# Mutating a helical minibinder against a bacterial lectin

The target is a lectin from Pseudomonadota, possibly a single domain of the full protein.

Target sequence: MTNTLTPGQSLSKTQSIRSNNNGYELVLQEDGNLVLYRTIDMKALWASGTNGKAASRVIMQGDGNLVLYGYENHCSNPLWSSNTADHPSSYLILQDDGNLVIYYPKDPTWSSNTAS

Starting design, 91 residues: NLLREIERRFNEIEREAARVKAEIMRTQDFRDERLARSVDRLIRRTERLMREAKKVDSPEAAEYLEDLEGELTIYKNAQALFEEAAREAAQ

Computed backbone of the complex, before any changes:
Amino acid sequence: MTNTLTPGQSLSKTQSIRSNNNGYELVLQEDGNLVLYRTIDMKALWASGTNGKAASRVIMQGDGNLVLYGYENHCSNPLWSSNTADHPSSYLILQDDGNLVIYYPKDPTWSSNTAS
Amino acid sequence: NLLREIERRFNEIEREAARVKAEIMRTQDFRDERLARSVDRLIRRTERLMREAKKVDSPEAAEYLEDLEGELTIYKNAQALFEEAAREAAQ
């Protein structure tokens, strides 16, 4: 099971990601709420607060915004977002410590050093 | 084919599990015998699909197996909570 959403990946209702140690799970529930919970005692730790909304999917967008969309009039409408746009190629990770984090990859790992 | 059938059954289990997990989180009622039976059913369905997925020698089937193992761990955690509550009620 993956513990990340990389750019363009999404969760539909009932789908989830899990930390590598299986201690935490992020699930998009059928009621429309996006919930992070601890698996040993089934306790909710964080939620988007969108229960009762017509949620469709949560998408880790290429612009760095994590957006939970509803579906109305054949259009996707945002219901919740991390408000982290303008951070291209960011990814979401559910860590083994239970933290849900969006990381922005900014540091270069190699360069030809050919800029003028 | 066998991989599509495994995927279909995996998605069915995932949908059922999401409903049961949500109800457990909402009610926190570990003396609810209907929820306890739902968890037991999830465990049996998961174990059966794991046995079928083991028959398929492919990377995709191995990924489903890893996912099912993680889910099974979660279901057994929940089962232990219901079992502890049942023992307490019998005292």

Every structure and binding outcome here comes from computation, with no experimental measurement behind it.

The starting design lays helices 1 and 3 across the target's strands and adjoining loops. On helix 1, E14, R15 and A18 gather around target T14, and R19 forms a salt bridge with target E30. Binder K21 pairs with target E25 and hydrogen-bonds to target Y37, while I24 rests on target M42 and M25 on target V35 and Y37. In the following loop, Q28 hydrogen-bonds to the backbone of target M42.

On helix 3, D67 hydrogen-bonds to the backbone of target M1 and, through its own backbone, to target R18. Binder E71 forms a salt bridge with that arginine, and I74 lies against target R18 and T39. Binder N77 and L81 meet target I40 and D41, respectively.

Each variant is built on and compared with the reference, the best design so far, beginning with this one. Mutations always refer to the binder.

## 1. E14Q/D67K/N77S

Predicted binding is greatly reduced by E14Q/D67K/N77S. The variant cannot be placed reliably, so its contacts are unknown. In the reference, E14 touches target T14 and Q15, D67 holds target M1 and R18, and N77 meets target I40. A lysine near target R18 may be repelled, and serine may fall short of the loop, but these effects cannot be separated.

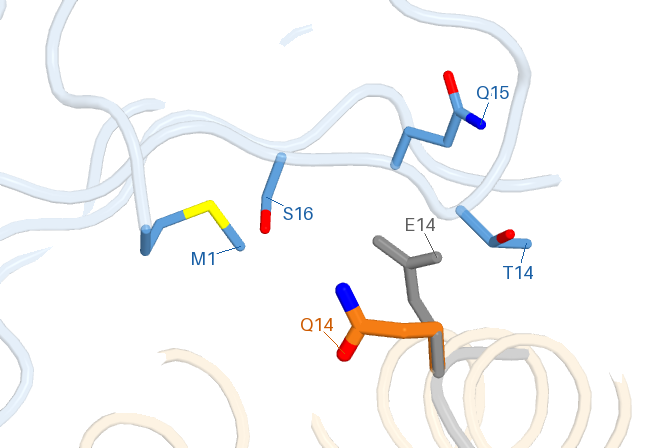
E14Q laid onto the reference pose, with the old side chain in gray, the new one in orange, and target M1, T14, Q15 and S16 in blue. Throughout, dashed lines are the polar contacts of just the one model drawn; the text counts only contacts that most of the models share.

## 2. M25I

M25I improves predicted binding and becomes the reference. Methionine on helix 1 lies against target V35 and Y37, whereas isoleucine keeps Y37 and trades V35 for target M42 and A44. The branched, less flexible side chain may fit this nonpolar patch more snugly. The gain comes even though binder E14 and R15 lose their packing around target T14 and binder K21 moves near the like-charged target R18.

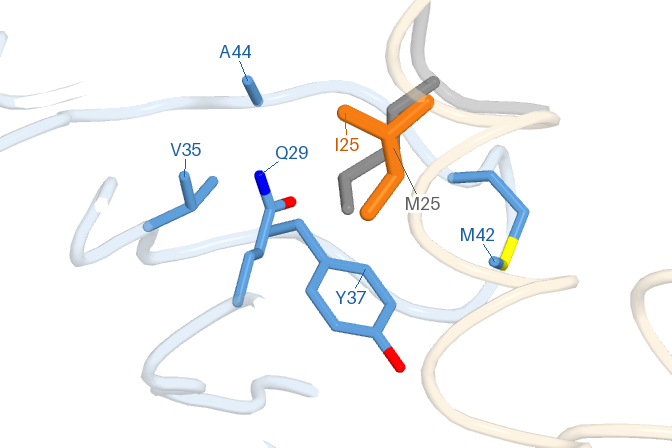
M25I among target Q29, V35, Y37, M42 and A44.

## 3. K21A/I74T

With K21A/I74T, predicted binding is sharply reduced, and no dependable pose emerges. Alanine cannot reproduce the salt bridge from K21 to target E25 and offers little surface to target M42. Threonine is smaller and more polar than the isoleucine lying against target R18 and T39. Either change could be responsible.

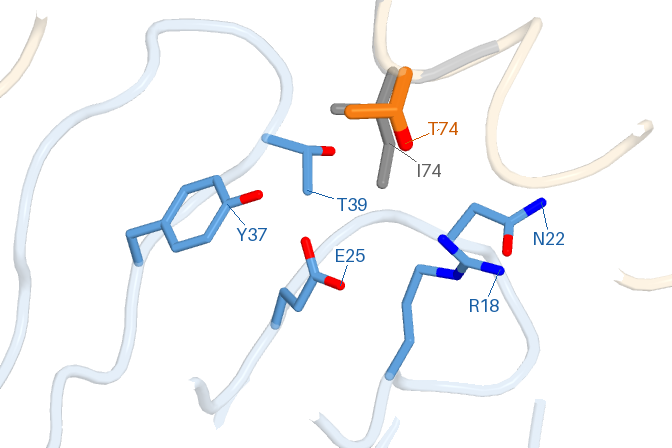
I74T laid onto the reference pose near target R18, Y37 and T39.

## 4. E71P/I74R

E71P/I74R strongly reduces predicted binding, leaving the binder's placement uncertain. Proline removes the carboxylate that pairs with target R18 and probably distorts helix 3. Arginine at 74 brings positive charge to a spot where isoleucine touches target R18 and T39, so repulsion may add to the cost.

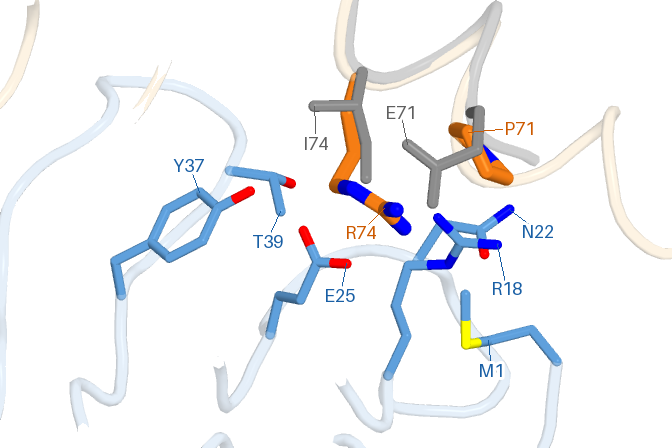
I74R and E71P laid onto the reference pose near target R18, E25 and T39.

## 5. G70Y/L81I

Predicted binding is much reduced for G70Y/L81I. On helix 3, G70 only grazes target R18 and N22, while tyrosine settles against both. Position 81 still meets target D41. However, binder D67 loses its hydrogen bond to target M1, and I74 loses contact with target R18. The ring may gain its contacts at its neighbours' expense, though it is not tested alone.

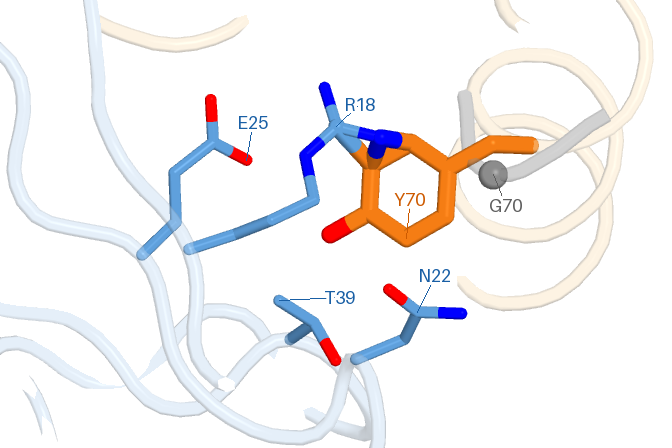
G70Y beside target R18, N22, E25 and T39.

## 6. A18H/Q28A/L81Q

The variant A18H/Q28A/L81Q shows greatly reduced predicted binding and has no trustworthy pose. Histidine adds bulk where A18 sits against target T14, and alanine removes the amide by which Q28 bonds to the backbone of target M42. Glutamine replaces the nonpolar surface that L81 presents to target D41. Any of these might contribute.

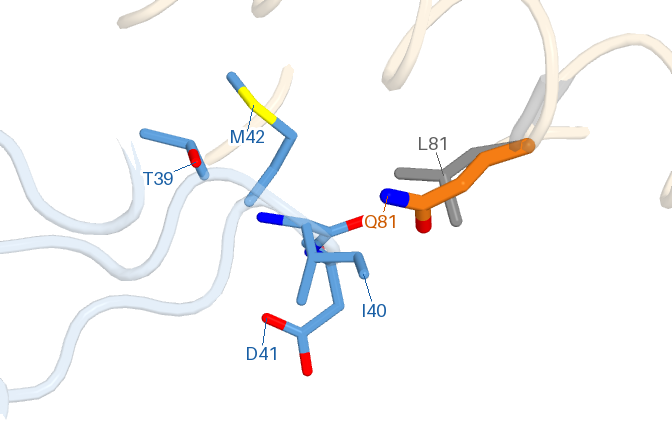
L81Q laid onto the reference pose beside target T39, I40, D41 and M42.

## 7. R19I/I24V/Y75L

Predicted binding is improved with R19I/I24V/Y75L, and all three mutations are carried forward. Their own contacts do not explain the gain. Position 19 only brushes target E30 in both the reference and the variant, V24 keeps the contact with target M42, and position 75 has no lasting partner on the target.

Elsewhere, binder R15 returns to target T14, the D67 backbone bonds to target R18, and N77 gains a hydrogen bond to the backbone of target T39. This suggests a subtle reseating of the helices, which cannot be assigned to one mutation.

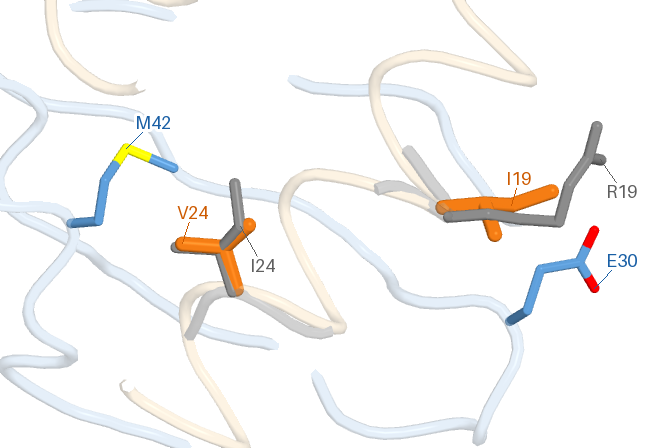
I24V and R19I with target E30 and M42.

## 8. R31E/R45A

R31E/R45A improves predicted binding, making this variant the reference. Neither position 31 in the loop nor position 45 on helix 2 keeps contact with the target before or after, so contacts offer no explanation. The binder's more negative net charge or a shift in its own conformation could play a part.

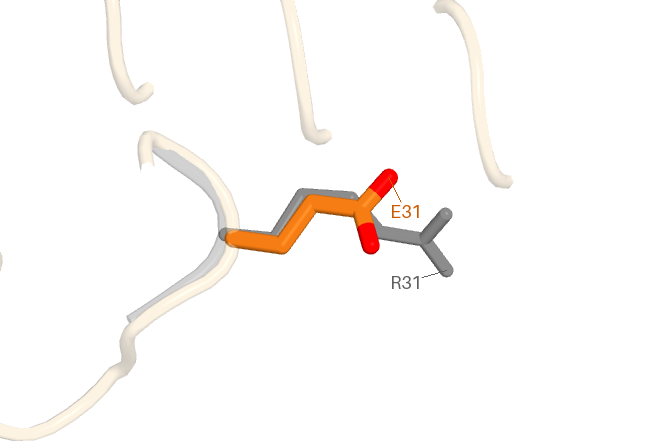
R31E, with no target residue near enough to be drawn.

## 9. Q28N

Q28N alone greatly reduces predicted binding, and the complex can no longer be modelled with confidence. Asparagine keeps the amide but is one methylene shorter. The likely reading is that this loop position needs glutamine's reach to bond to the backbone of target M42, since a strand's backbone has little freedom to move toward it.

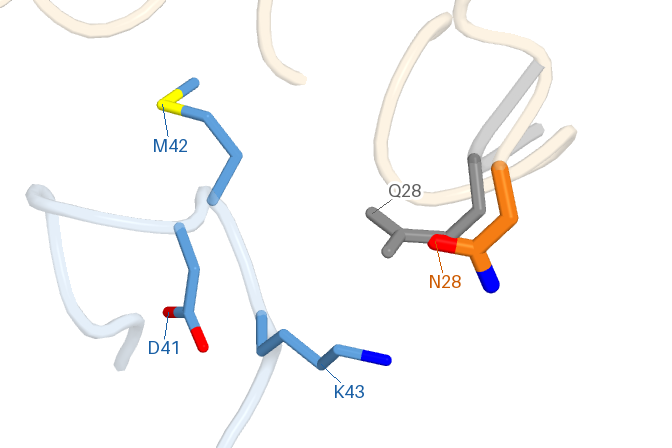
Q28N laid onto the reference pose beside target D41, M42 and K43.

## 10. V24I/I25R

Predicted binding is essentially unchanged by V24I/I25R, so the reference stays. Position 24 still touches target M42. Arginine at 25 gives up target A44 but keeps Y37 and M42, presumably through its aliphatic stem, and adds a salt bridge to target E25.

Binder Q28 gains a hydrogen bond to target K43, and T73 meets target N22. In exchange, binder R15 and A18 leave target T14, and K21 loses its bond to target Y37. Gains and losses appear to cancel.

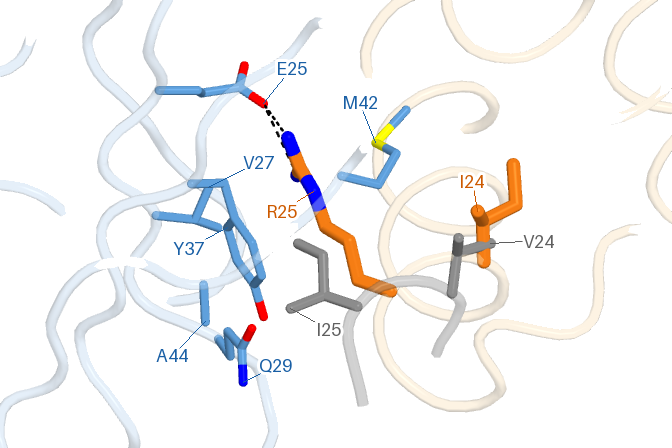
I25R and V24I near target E25, Y37, M42 and A44.

## 11. E71D/I74P

E71D/I74P leaves predicted binding strongly reduced. Aspartate keeps the salt bridge to target R18 and no longer crowds the like-charged target E25. Position 74 shifts from target R18 and T39 to Y37 and M42. Along helix 3, the D67 backbone loses target R18, and A78 and L81 lose target M42. Such scattered losses would fit a proline-distorted helix, although the shorter acid may also matter.

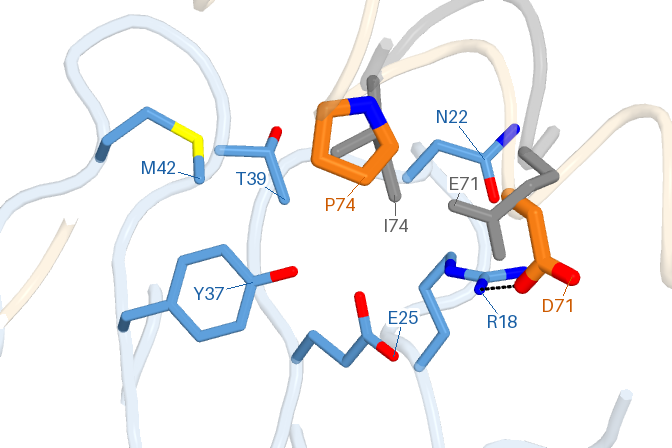
I74P and E71D near target R18, E25, Y37, T39 and M42.

## 12. K21R/I25Q/L81A

For K21R/I25Q/L81A, predicted binding is severely reduced, with no reliable placement. All three original side chains touch target M42. Arginine keeps the charge of K21 but may not match its geometry at target E25 and Y37. Glutamine puts an amide on the nonpolar patch, and alanine probably cannot reach target D41 and M42. Their separate costs are unknown.

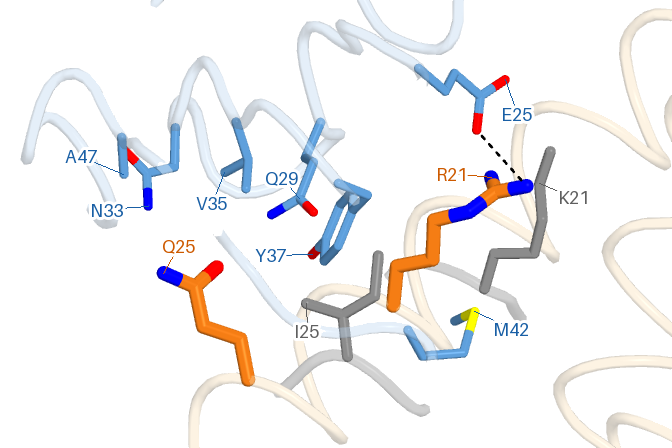
K21R and I25Q near target E25, Q29, Y37 and M42.

## 13. N77V

The single mutation N77V greatly reduces predicted binding. Asparagine lies against target T39 and I40 and hydrogen-bonds to the T39 backbone. Valine's side chain cannot make that bond, and it touches target R38 and I40 with the binder in a different pose. The polar contact may help hold helix 3 in register.

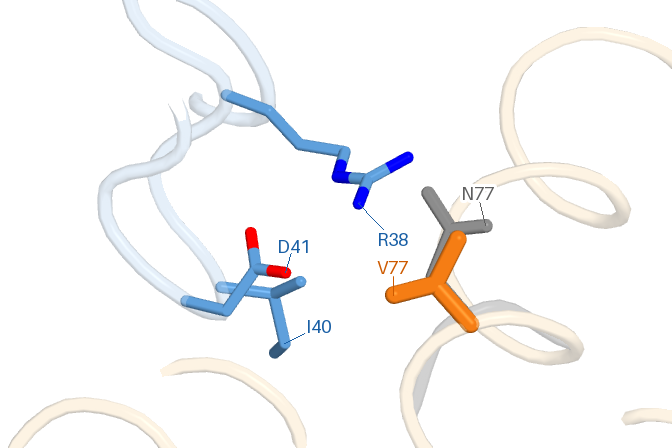
N77V near target R38, I40 and D41, with the old binder laid onto the new pose.

## 14. K21E/I74Y

Predicted binding is sharply reduced with K21E/I74Y, and the binder finds no convincing pose. Reversing the charge at 21 would turn the attraction to target E25 into repulsion, even though it removes a positive charge near target R18. Tyrosine may also be too large for the space I74 fills by target R18 and T39.

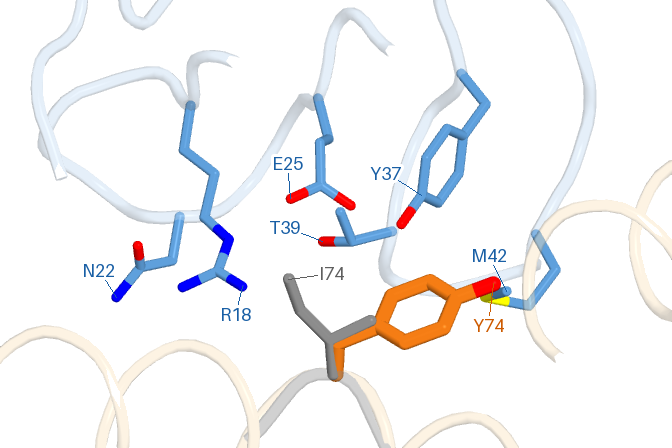
I74Y laid onto the reference pose near target R18, E25, Y37 and T39.

## 15. E14P/N77Q

E14P/N77Q reduces predicted binding. In the current reference, E14 forms a salt bridge with target R18, whereas proline only skims target T14 and may strain helix 1. Glutamine at 77 still hydrogen-bonds to target T39, but lacks asparagine's bond to the backbone and its close fit against target T39 and I40. Both sites plausibly contribute.

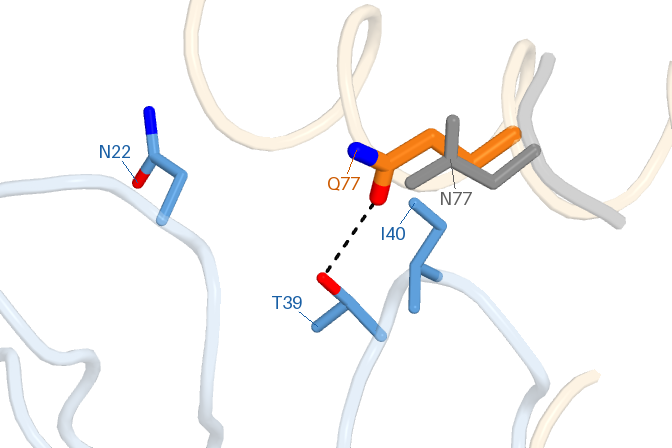
N77Q beside target N22, T39 and I40.

## 16. A18N/E71Q/I74T

With A18N/E71Q/I74T, predicted binding is greatly reduced, and the pose is too uncertain to read. Asparagine may crowd target T14, where alanine fits. Glutamine lacks the charge with which E71 pairs with target R18, and threonine offers less nonpolar surface to target R18 and T39. I74T also appears in variant 3, but neither variant isolates it.

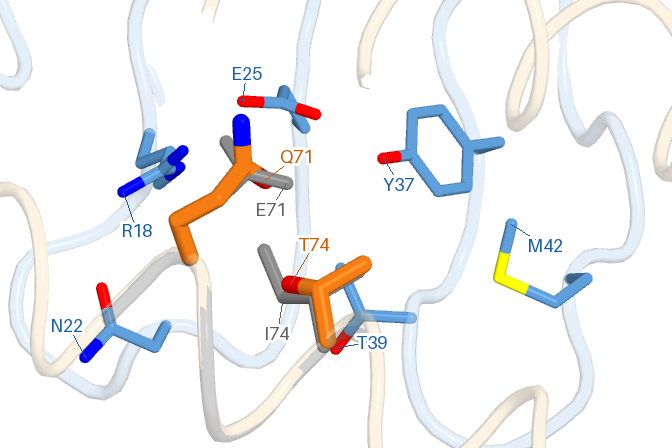
I74T and E71Q laid onto the reference pose near target R18, E25 and T39.

## 17. I74V

I74V strongly reduces predicted binding. Valine still touches target R18 and T39, but the hydrogen bonds from the binder's D67 backbone to target R18 and from N77 to the target T39 backbone disappear. Isoleucine's extra carbon seems to set the spacing that lets its neighbours on helix 3 make those bonds.

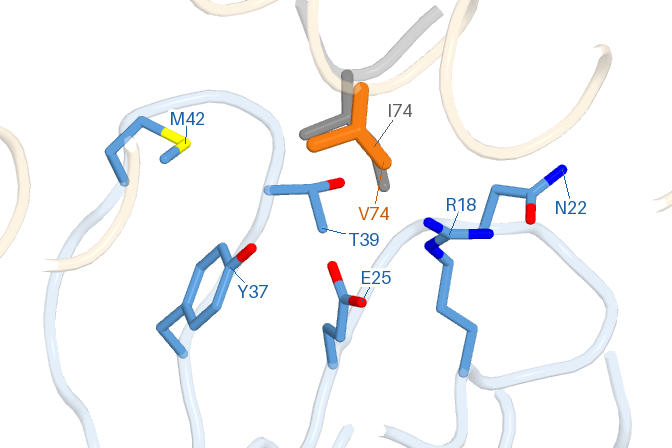
I74V among target R18, N22, Y37 and T39.

## The final design

The best design is variant 8, which carries R19I/I24V/M25I/R31E/R45A/Y75L. Its predicted binding is greatly improved over the start, and its interface is modelled with confidence.

Final sequence: NLLREIERRFNEIEREAAIVKAEVIRTQDFEDERLARSVDRLIRATERLMREAKKVDSPEAAEYLEDLEGELTILKNAQALFEEAAREAAQ

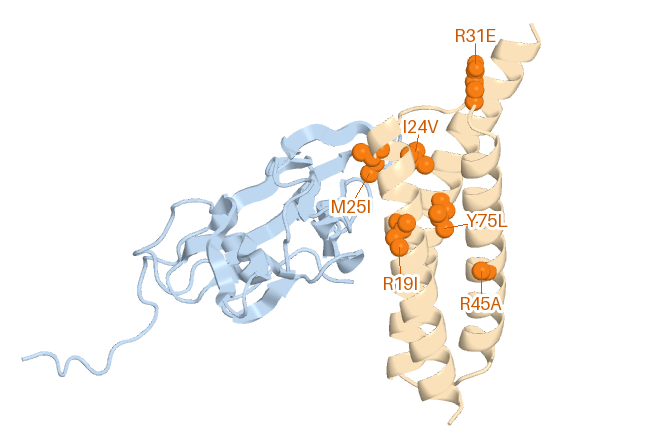
The final complex, with the target in pale blue, the binder in pale orange, and side chains that differ from the start as orange spheres.

## What this target wants from a binder

The predictions favor nonpolar cover over target Y37, M42 and A44, supplied by binder I25 with V24, A78 and L81 around M42. At 25, isoleucine is preferred to methionine, and arginine is tolerated alongside I24. Helix 3 is best served by isoleucine at 74, against target R18 and T39, where even valine is costly.

Around this patch, the predictions favor amides of the right length to reach the target's backbone: glutamine at 28 for target M42 and asparagine at 77 for target T39. They also support keeping binder K21 opposite target E25, binder E14 and E71 opposite target R18, and a small residue at binder position 18, although these are changed only in combination.

The clearest changes to avoid are shortening positions 28 or 74 and replacing the amide at 77 with valine. Combined mutations also argue against proline in the contacting helices, added positive charge near target R18, and large rings at 70 or 74. Positions away from the target are worth varying, since R31E/R45A improves predicted binding without any lasting contact.